The target was a dinitrogenase iron-molybdenum cofactor biosynthesis domain-containing protein from Eubacteriales. Its site spanned helices, loops and a strand, mixing charged side chains with hydrophobic ones.

Target sequence: MNNKIAIASTDGKVVNEHFGRAQHFHIFEIGKGGYRHLESRTVSACCHSQGHNHEAFDKVAKALRDCRAIIVAKIGEGASTYLESKGFLVFEAPYLIDGVMKKIIEDNLLEGGA

Starting antibody Fv: VH: QVQLKESGPGLVAPSQSLSITCTVSGFSLRLYVVNWVRQPPGKGLEWLGMIGLRGSTSYNSALKSRLSISKDNSKSQVFLKMNSLHTDDTARYYCAREYRFVMDYWGQGTTLTVSS VL: DIQMTQSPASLSASVGETVTITCRASGNIDDDVAWYQQKQGKSPQLLVYYSSNLADGVPSRFSGSGSGTQYSLKINSLQPEDFGSYYCQHGISPVSTFGGGTKLEIK

Predicted complex (target, then binder):
């Protein structure tokens, strides 16, 4: 099962990057009894304009294609709709990563909620 | 086990509308994108459109004005509607689950014949 | 929209031969190419994803390669079960596009 989550974070502690400027994604895996950090990935920041740029969104989506969910501090509706059309669960959760991960596990959010 | 099954009218007159239902099992429509693809007799695959996790849709640009895709997550059904049918719309119609940008499971397809 | 130009449209080959099918994209697609096999009377089946990764259960005589706008499917040492049609597909942009297909027939 794909239980990988990508989190936009500069420090690996707080979900603190907006999707449009995010360059660092920390990849976590949920297993029985908790979660673990797998790796960090660097991508080019996708968005500096008010218009949609599907090529830039495509690059982020490709870099994260093995992830079930993408968690960011903030994301615009166009980018969120795009990512969900590509099969990603998308969450805005500008909180401590540990708290966010515990909430996802507790509420079973990667399986559509319990 | 993942399954998709298309169900449609089989035969429809020109100018009428097509409605095909894709019934899925073994996965949630809240977690996977579903695509529609058709294949005219003896010809290649033609992508028609898709419906995303929260109901957003995208369509083949040449057919966009005649297509509508919707779903009912609680019934595990995806619907394809096509208006203003022509004989050129005669084809086998497939629904397919998308994962990691590829169609990993396909239905068996249902044949539509458009004939007077 | 990205267009996929697949060639050849038709190919005759003997068992044991090696064949190559190509797809050219109208713009850079960064390895976002899938290949599907369709045996006569059957639904398509995924062979290759992300340009070069084999789907589960696909024999190693199949291989995908390419970069930028040029991608290929190679089938080494053809077997009787390999005859049928092959399609490339690009799906990451706002619309998905199939190549025109290649019918592989016994010579």
């Amino acid at each position: 099962m794909n239980n990988k989550i990508a989190i936009a974070s500069t420090d690996g502690k707080v979900v603190n990057e907006h999707f449009g400027r995010a360059q660092h994604f920390h990849i976590f895996e949920i297993g029985k009894g908790g979660y673990r950090h797998l790796e960090s990935r660097t991508v080019s920041a996708c968005c500096h304009s008010q218009g949609h740029n599907h090529e830039a969104f495509d690059k982020v989506a490709k870099a994260l294609r093995d992830c079930r969910a993408i968690i960011v501090a903030k994301i615009g509706e166009g980018a969120s709709t795009y990512l969900e059309s590509k099969g990603f669960l998308v969450f805005e959760a500008p909180y401590l990563i540990d708290g966010v991960m515990k909430k996802i596990i507790e509420d079973n959010l990667l399986e559509g909620g319990a | 086990q993942v399954q998709l099954k298309e169900s449609g009218p089989g035969l429809v007159a020109p100018s009428q509308s097509l409605s095909i239902t894709c019934t899925v099992s073994g996965f949630s429509l809240r977690l996977y994108v579903v695509n529609w693809v058709r294949q005219p007799p003896g010809k290649g695959l033609e992508w028609l459109g898709m419906i995303g996790l929260r109901g957003s849709t995208s369509y083949n640009s040449a057919l966009k004005s005649r297509l509508s895709i919707s779903k009912d997550n609680s019934k595990s059904q995806v619907f394809l509607k096509m208006n203003s049918l022509h004989t050129d719309d005669t084809a086998r119609y497939y629904c397919a689950r998308e994962y990691r940008f590829v169609m990993d499971y396909w239905g068996q397809g249902t044949t539509l014949t458009v004939s007077s | 929209d990205i267009q996929m130009t697949q060639s050849p449209a038709s190919l005759s080959a003997s068992v044991g031969e090696t064949v190559t099918i190509t797809c050219r994209a109208s713009g850079n697609i960064d390895d976002d190419v899938a290949w599907y096999q369709q045996k006569q009377g059957k639904s398509p089946q995924l062979l290759v994803y992300y340009s070069s990764n084999l789907a589960d259960g696909v024999p190693s005589r199949f291989s995908g390669s390419g970069s930028g706008t040029q991608y290929s499917l190679k089938i080494n040492s053809l077997q009787p079960e390999d005859f049928g049609s092959y399609y490339c597909q690009h799906g990451i942009s706002p619309v998905s596009t199939f190549g025109g297909g290649t019918k592989l027939e016994i010579k």

All structures and binding effects here were computed, and only experiments could confirm them. Numbering is sequential along each chain, and three-letter names without VH or VL belong to the target. Each mutant was compared with its parent, the best design so far.

## Mutant 1

VH tyrosine 32 to asparagine with VL isoleucine 29 to asparagine was predicted to be very damaging. In the parent, VH Tyr32 hydrogen-bonded to Arg68, and the VL Ile29 backbone to Lys62. Asparagine may have been too short to reach Arg68, but the mutant could not be placed reliably.

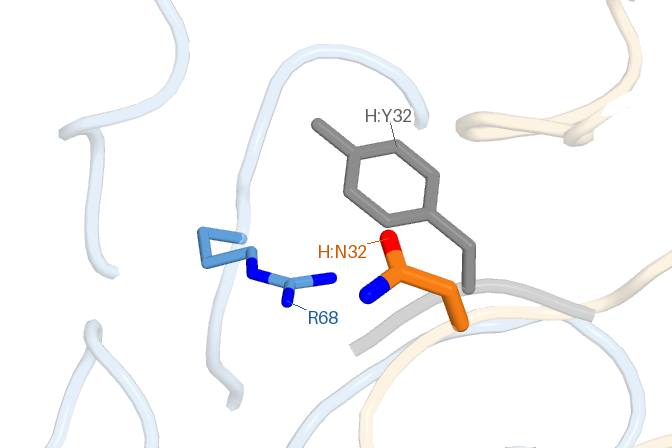
VH tyrosine 32 to asparagine beside Arg68, with the old side chain gray, the new orange and the target blue. The close-ups each come from a single predicted structure, whose polar contacts are dashed; the text goes by what most predictions agree on, which may be fewer bonds.

## Mutant 2

VH tyrosine 32 to glutamine, tyrosine 99 to threonine and phenylalanine 101 to glutamate, with VL aspartate 30 to tyrosine, greatly underperformed in silico. No dependable complex emerged. VH Phe101 had nestled against Ala61, Arg65, Lys86 and Phe88, where burying a carboxylate could be costly.

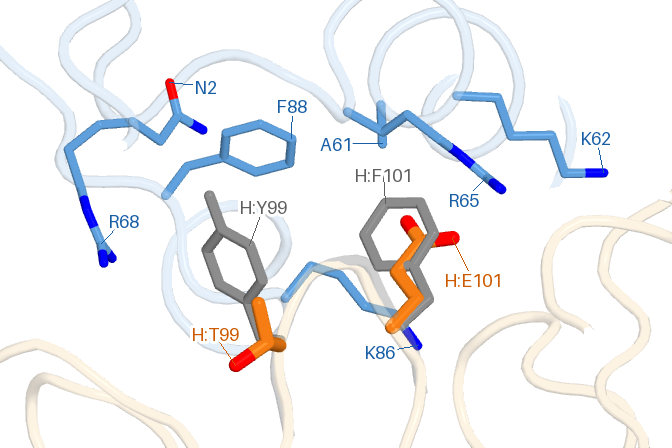
VH phenylalanine 101 to glutamate and tyrosine 99 to threonine, overlaid on the parent's pose near Asn2, Arg65 and Phe88.

## Mutant 3

With VH serine 56 to leucine and VL tyrosine 50 to leucine, glycine 91 to isoleucine and serine 93 to arginine, predicted affinity was far lower. VL positions 91 and 93 had bordered Lys86, so added bulk and positive charge may have fitted poorly, although the new geometry was uncertain.

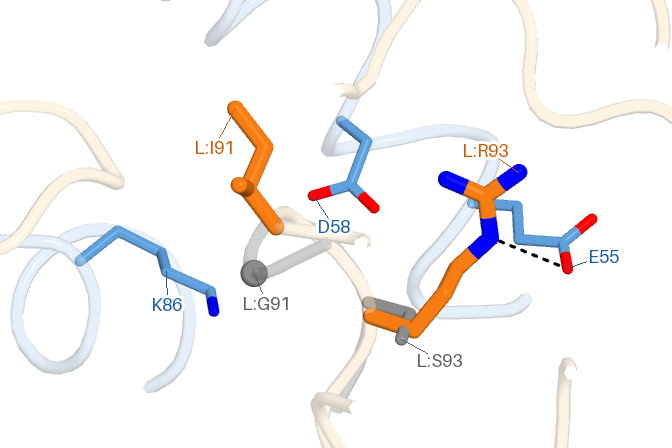
VL serine 93 to arginine and glycine 91 to isoleucine near Glu55, Asp58 and Lys86.

## Mutant 4

VH arginine 54 to tyrosine and tyrosine 99 to phenylalanine made binding much less likely, by the model. The substitutions removed the charge that paired with Glu84 and the hydroxyl available to Asn2. Either loss might explain why no convincing arrangement remained.

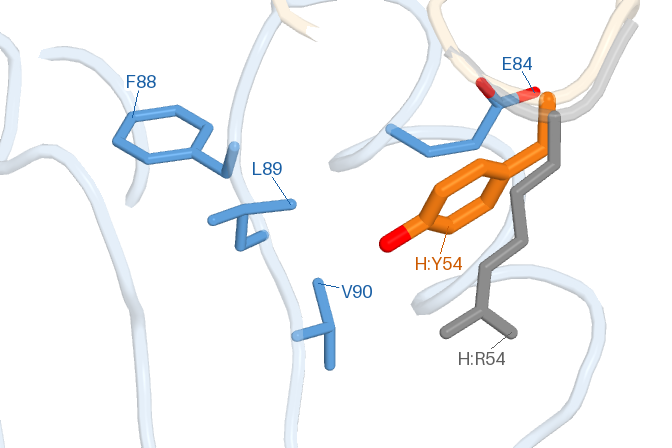
VH arginine 54 to tyrosine near Glu84 and Leu89.

## Mutant 5

VH arginine 54 to lysine, tyrosine 99 to asparagine and arginine 100 to glutamine, with VL isoleucine 92 to phenylalanine, outperformed the parent in silico. VH Lys54 kept the Glu84 salt bridge. VH Asn99 gave up Asn2 for Met1, while VH Gln100 lay against both. The larger VL Phe92 added Ala61 to its contacts with Asp58, Lys62 and Lys86. The new packing perhaps outweighed losses elsewhere, including the VL Ile29 bond to Lys62. All four substitutions were carried forward.

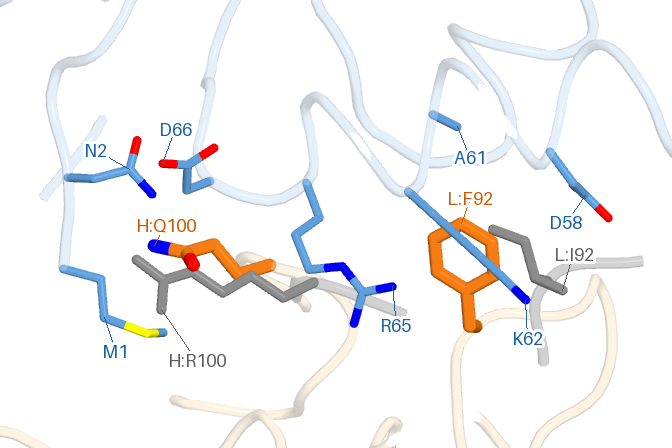
VL isoleucine 92 to phenylalanine and VH arginine 100 to glutamine, with Met1, Asn2, Ala61 and Lys62.

## Mutant 6

VH leucine 31 to asparagine and glycine 52 to alanine were together predicted to be advantageous. The leucine had rested on Leu89 and Glu111. Asparagine kept the Leu89 contact, and its amide hydrogen-bonded to the backbone of Leu109 and Leu110, which a hydrocarbon side chain cannot do. Glycine had only grazed Glu84, whereas alanine, with its added methyl, met Ser85. Either could have contributed, and both entered the parent.

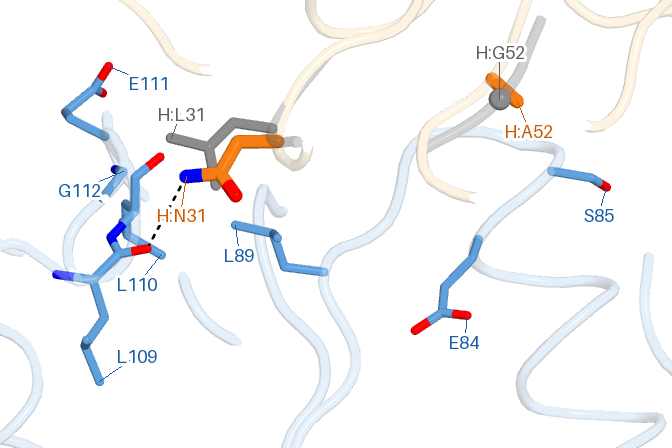
VH leucine 31 to asparagine and glycine 52 to alanine, with Ser85, Leu89, Leu109 and Leu110.

## Mutant 7

VH alanine 52 to threonine, asparagine 99 to phenylalanine and valine 102 to tyrosine, with VL aspartate 32 to serine, lowered predicted affinity sharply. The complex was poorly defined. Larger residues may have crowded Ser85 and Met1, and serine could not reproduce the VL Asp32 salt bridge to Arg65.

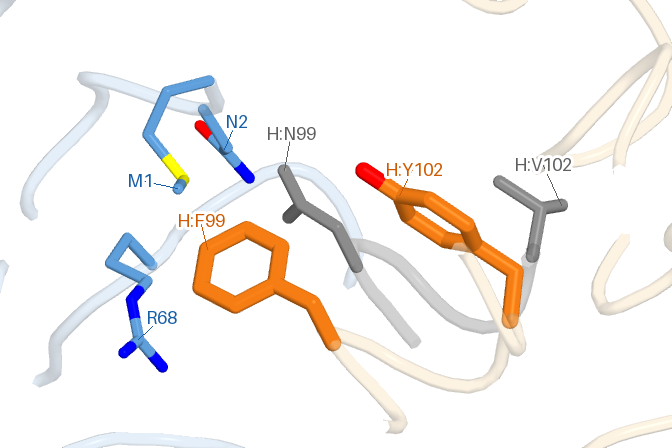
VH asparagine 99 to phenylalanine and valine 102 to tyrosine near Met1, Asn2 and Arg68.

## Mutant 8

VH serine 28 to tyrosine and arginine 30 to valine, with VL tyrosine 50 to asparagine and serine 93 to asparagine, underperformed badly in silico. VH Tyr28 reached Glu111 and VL Asn50 still held Arg65, but VH Asn31 lost its bonds to Leu109 and Leu110. Changing its neighbours may have shifted the loop.

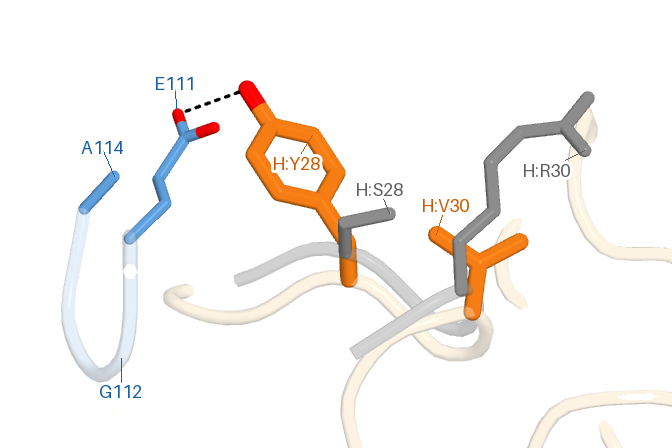
VH serine 28 to tyrosine and arginine 30 to valine near Glu111 and Gly112.

## Mutant 9

After VH lysine 54 to asparagine, arginine 97 to lysine and asparagine 99 to serine, with VL aspartate 30 to glutamate, predicted affinity was lower. Glutamate preserved the Lys62 salt bridge, and VH Asn54 gained a bond to the Thr81 backbone. However, VH Ser99 only brushed Met1 and VH Asn31 lost its Leu109 bond, possibly outweighing the gains.

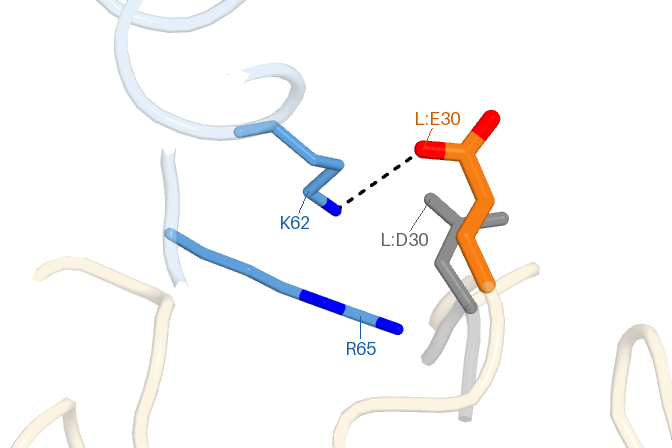
VL aspartate 30 to glutamate beside Lys62 and Arg65.

## Mutant 10

VH arginine 30 to serine and leucine 53 to phenylalanine were predicted to be severely damaging. The arginine had scarcely reached Leu89, whereas the leucine fitted against Gly87 and Leu89. A rigid ring may not have suited that spot, though no trustworthy structure showed this.

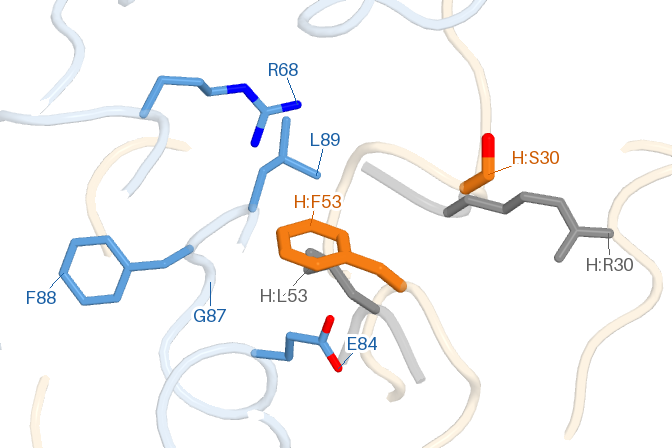
VH leucine 53 to phenylalanine and arginine 30 to serine near Gly87 and Leu89.

## Mutant 11

VH asparagine 31 to tryptophan, valine 33 to threonine and phenylalanine 101 to leucine, with VL aspartate 56 to tyrosine, left the Fv far less likely to bind, by the model. Its placement was unresolved. Tryptophan lacked the amide that had engaged Leu109 and Leu110, and the VL Asp56 bond to the Met1 backbone was probably sacrificed too.

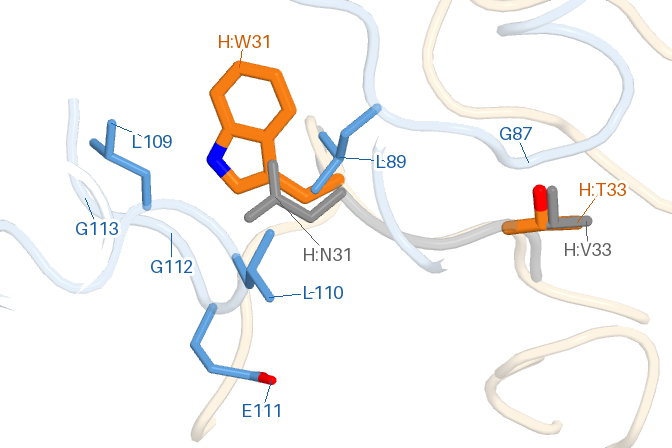
VH asparagine 31 to tryptophan and valine 33 to threonine, overlaid on the parent's pose near Gly87, Leu109 and Leu110.

## Mutant 12

VH leucine 53 to tyrosine, with VL aspartate 32 to glutamate, tyrosine 49 to phenylalanine and tyrosine 50 to threonine, gave much lower predicted affinity. This again put a ring at the position facing Gly87, while altering partners of Arg65 and Met1. Without a credible complex, the cause stayed open.

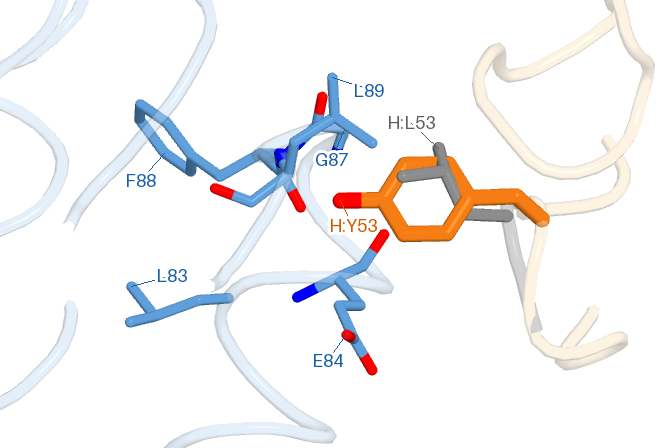
VH leucine 53 to tyrosine, overlaid on the parent's pose near Gly87 and Leu89.

## Mutant 13

VH tyrosine 32 to glutamine and asparagine 99 to aspartate, with VL tyrosine 50 to phenylalanine and proline 94 to alanine, strongly underperformed in silico. VH Tyr32 had hydrogen-bonded to Arg68 and Glu111, and VL Tyr50 to Arg65. Removing their hydroxyls plausibly hurt, but the new contacts were indeterminate.

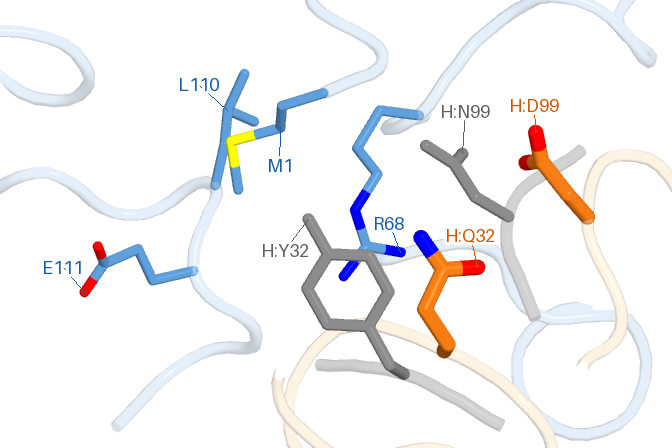
VH tyrosine 32 to glutamine and asparagine 99 to aspartate near Met1, Arg68 and Glu111.

## Mutant 14

VH leucine 53 to phenylalanine with VL tyrosine 49 to phenylalanine was predicted to be highly damaging. No clear binding mode remained. Every aromatic tried at VH 53 had now accompanied a large loss, suggesting limited room by Gly87 and Leu89. None was tested alone, however, and VL Tyr49 had touched Met1.

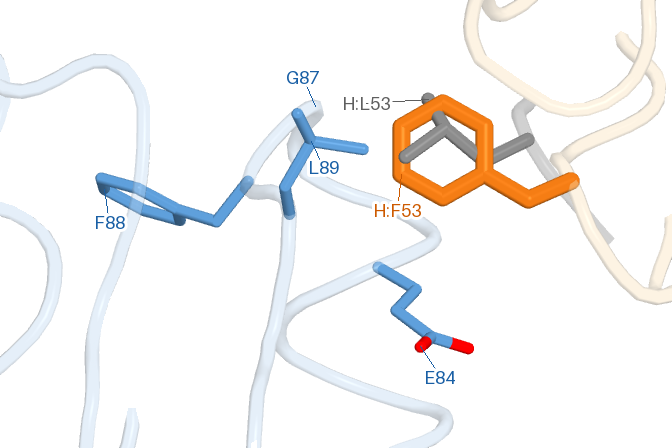
VH leucine 53 to phenylalanine near Gly87, Phe88 and Leu89.

## Mutant 15

VH phenylalanine 27 to histidine and asparagine 99 to aspartate made binding far less likely, by the model. The phenylalanine had only skimmed Glu111 but may have supported its own loop, while aspartate put charge at a position facing Met1. The modelled complex was too uncertain to test either idea.

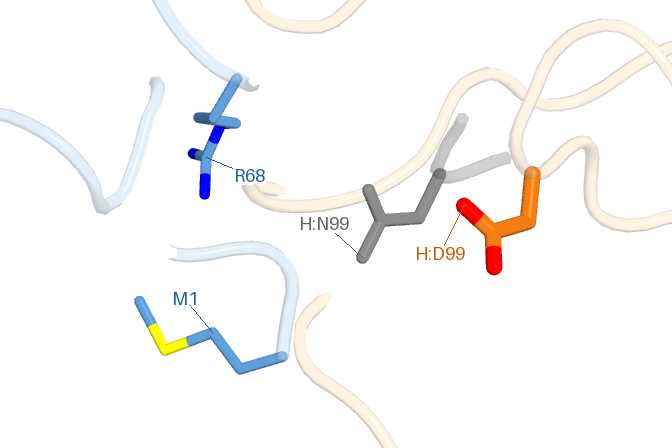
VH asparagine 99 to aspartate near Met1 and Arg68.

## Mutant 16

With VH serine 56 to glycine and VL aspartate 30 to tyrosine, predicted affinity was much lower. The serine had made only marginal contact with Ser85, so losing the aspartate's salt bridge to Lys62 seemed the likelier cause. As in mutant 2, which shared this tyrosine, no reliable orientation emerged.

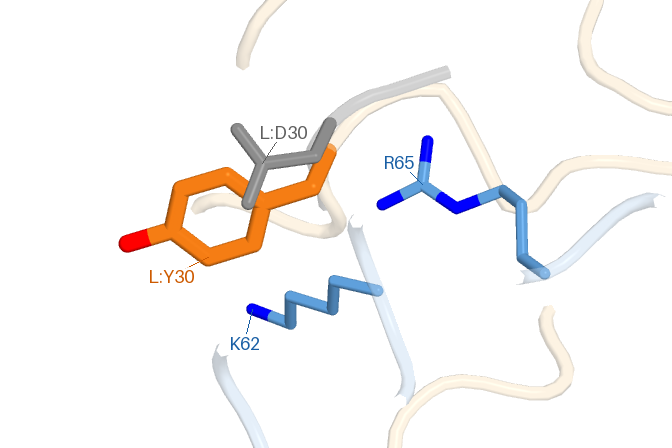
VL aspartate 30 to tyrosine, overlaid on the parent's pose beside Lys62 and Arg65.

## Mutant 17

VH asparagine 31 to valine, asparagine 99 to aspartate and phenylalanine 101 to alanine, with VL glycine 91 to alanine, underperformed in silico. Valine lay against Leu89, Glu111 and Gly112 but could not replace the amide's hydrogen bonds. VH Ala101 no longer reached Arg65, Lys86 or Phe88, and VH Asp99 hardly met Met1. Any of these losses could have contributed.

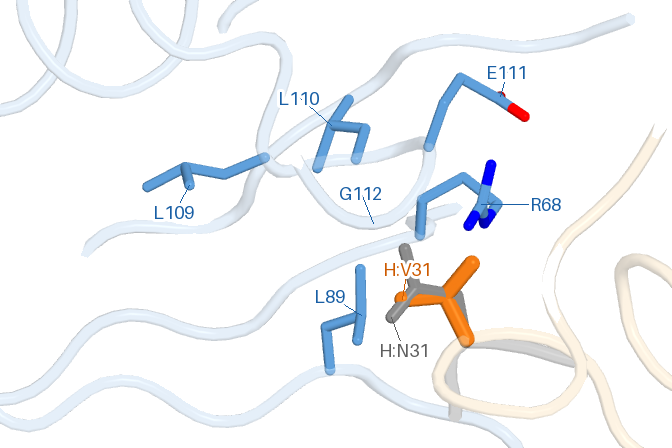
VH asparagine 31 to valine near Leu89, Leu109, Leu110 and Glu111.

## The resulting design

Mutant 6, which inherited the substitutions of mutant 5, was the best overall. It far outperformed the starting Fv in silico and had a confidently predicted interface.

Final sequence: VH: QVQLKESGPGLVAPSQSLSITCTVSGFSLRNYVVNWVRQPPGKGLEWLGMIALKGSTSYNSALKSRLSISKDNSKSQVFLKMNSLHTDDTARYYCARENQFVMDYWGQGTTLTVSS VL: DIQMTQSPASLSASVGETVTITCRASGNIDDDVAWYQQKQGKSPQLLVYYSSNLADGVPSRFSGSGSGTQYSLKINSLQPEDFGSYYCQHGFSPVSTFGGGTKLEIK

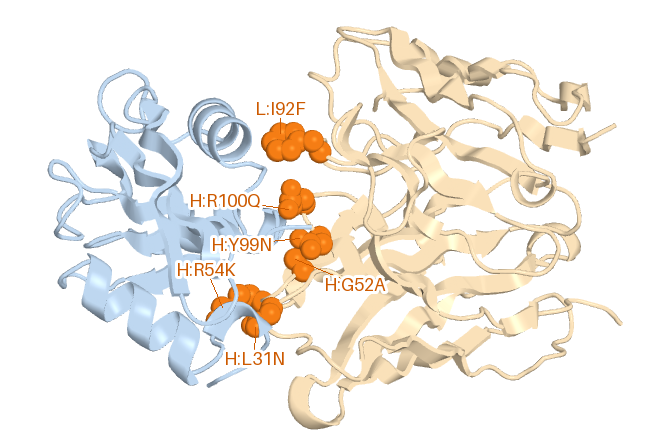
The final complex, with the target pale blue, the binder pale orange and side chains differing from the start as orange spheres.

Because substitutions always came in groups, preferences at single positions remain inferences. The predictions favored an amide at VH 31 to bond with the Leu109 and Leu110 backbone, and tyrosines at VH 32 and VL 50 to engage Arg68 and Arg65. They also favored aspartates at VL 30 and 32 opposite Lys62 and Arg65. Phenylalanine suited VH 101, against Arg65, Lys86 and Phe88, and VL 92, against Ala61 and Lys62. Along the stretch from Glu84 to Leu89, the preferred set was a small VH Ala52, an aliphatic VH Leu53 and a long, basic VH Lys54, while neutral amides at VH 99 and 100 suited Met1.

The predictions disfavored combinations that put an aromatic ring at VH 53, an acid at VH 99 or a hydrophobic residue at VH 31, as well as those that stripped the target's basic residues of their acidic or aromatic partners.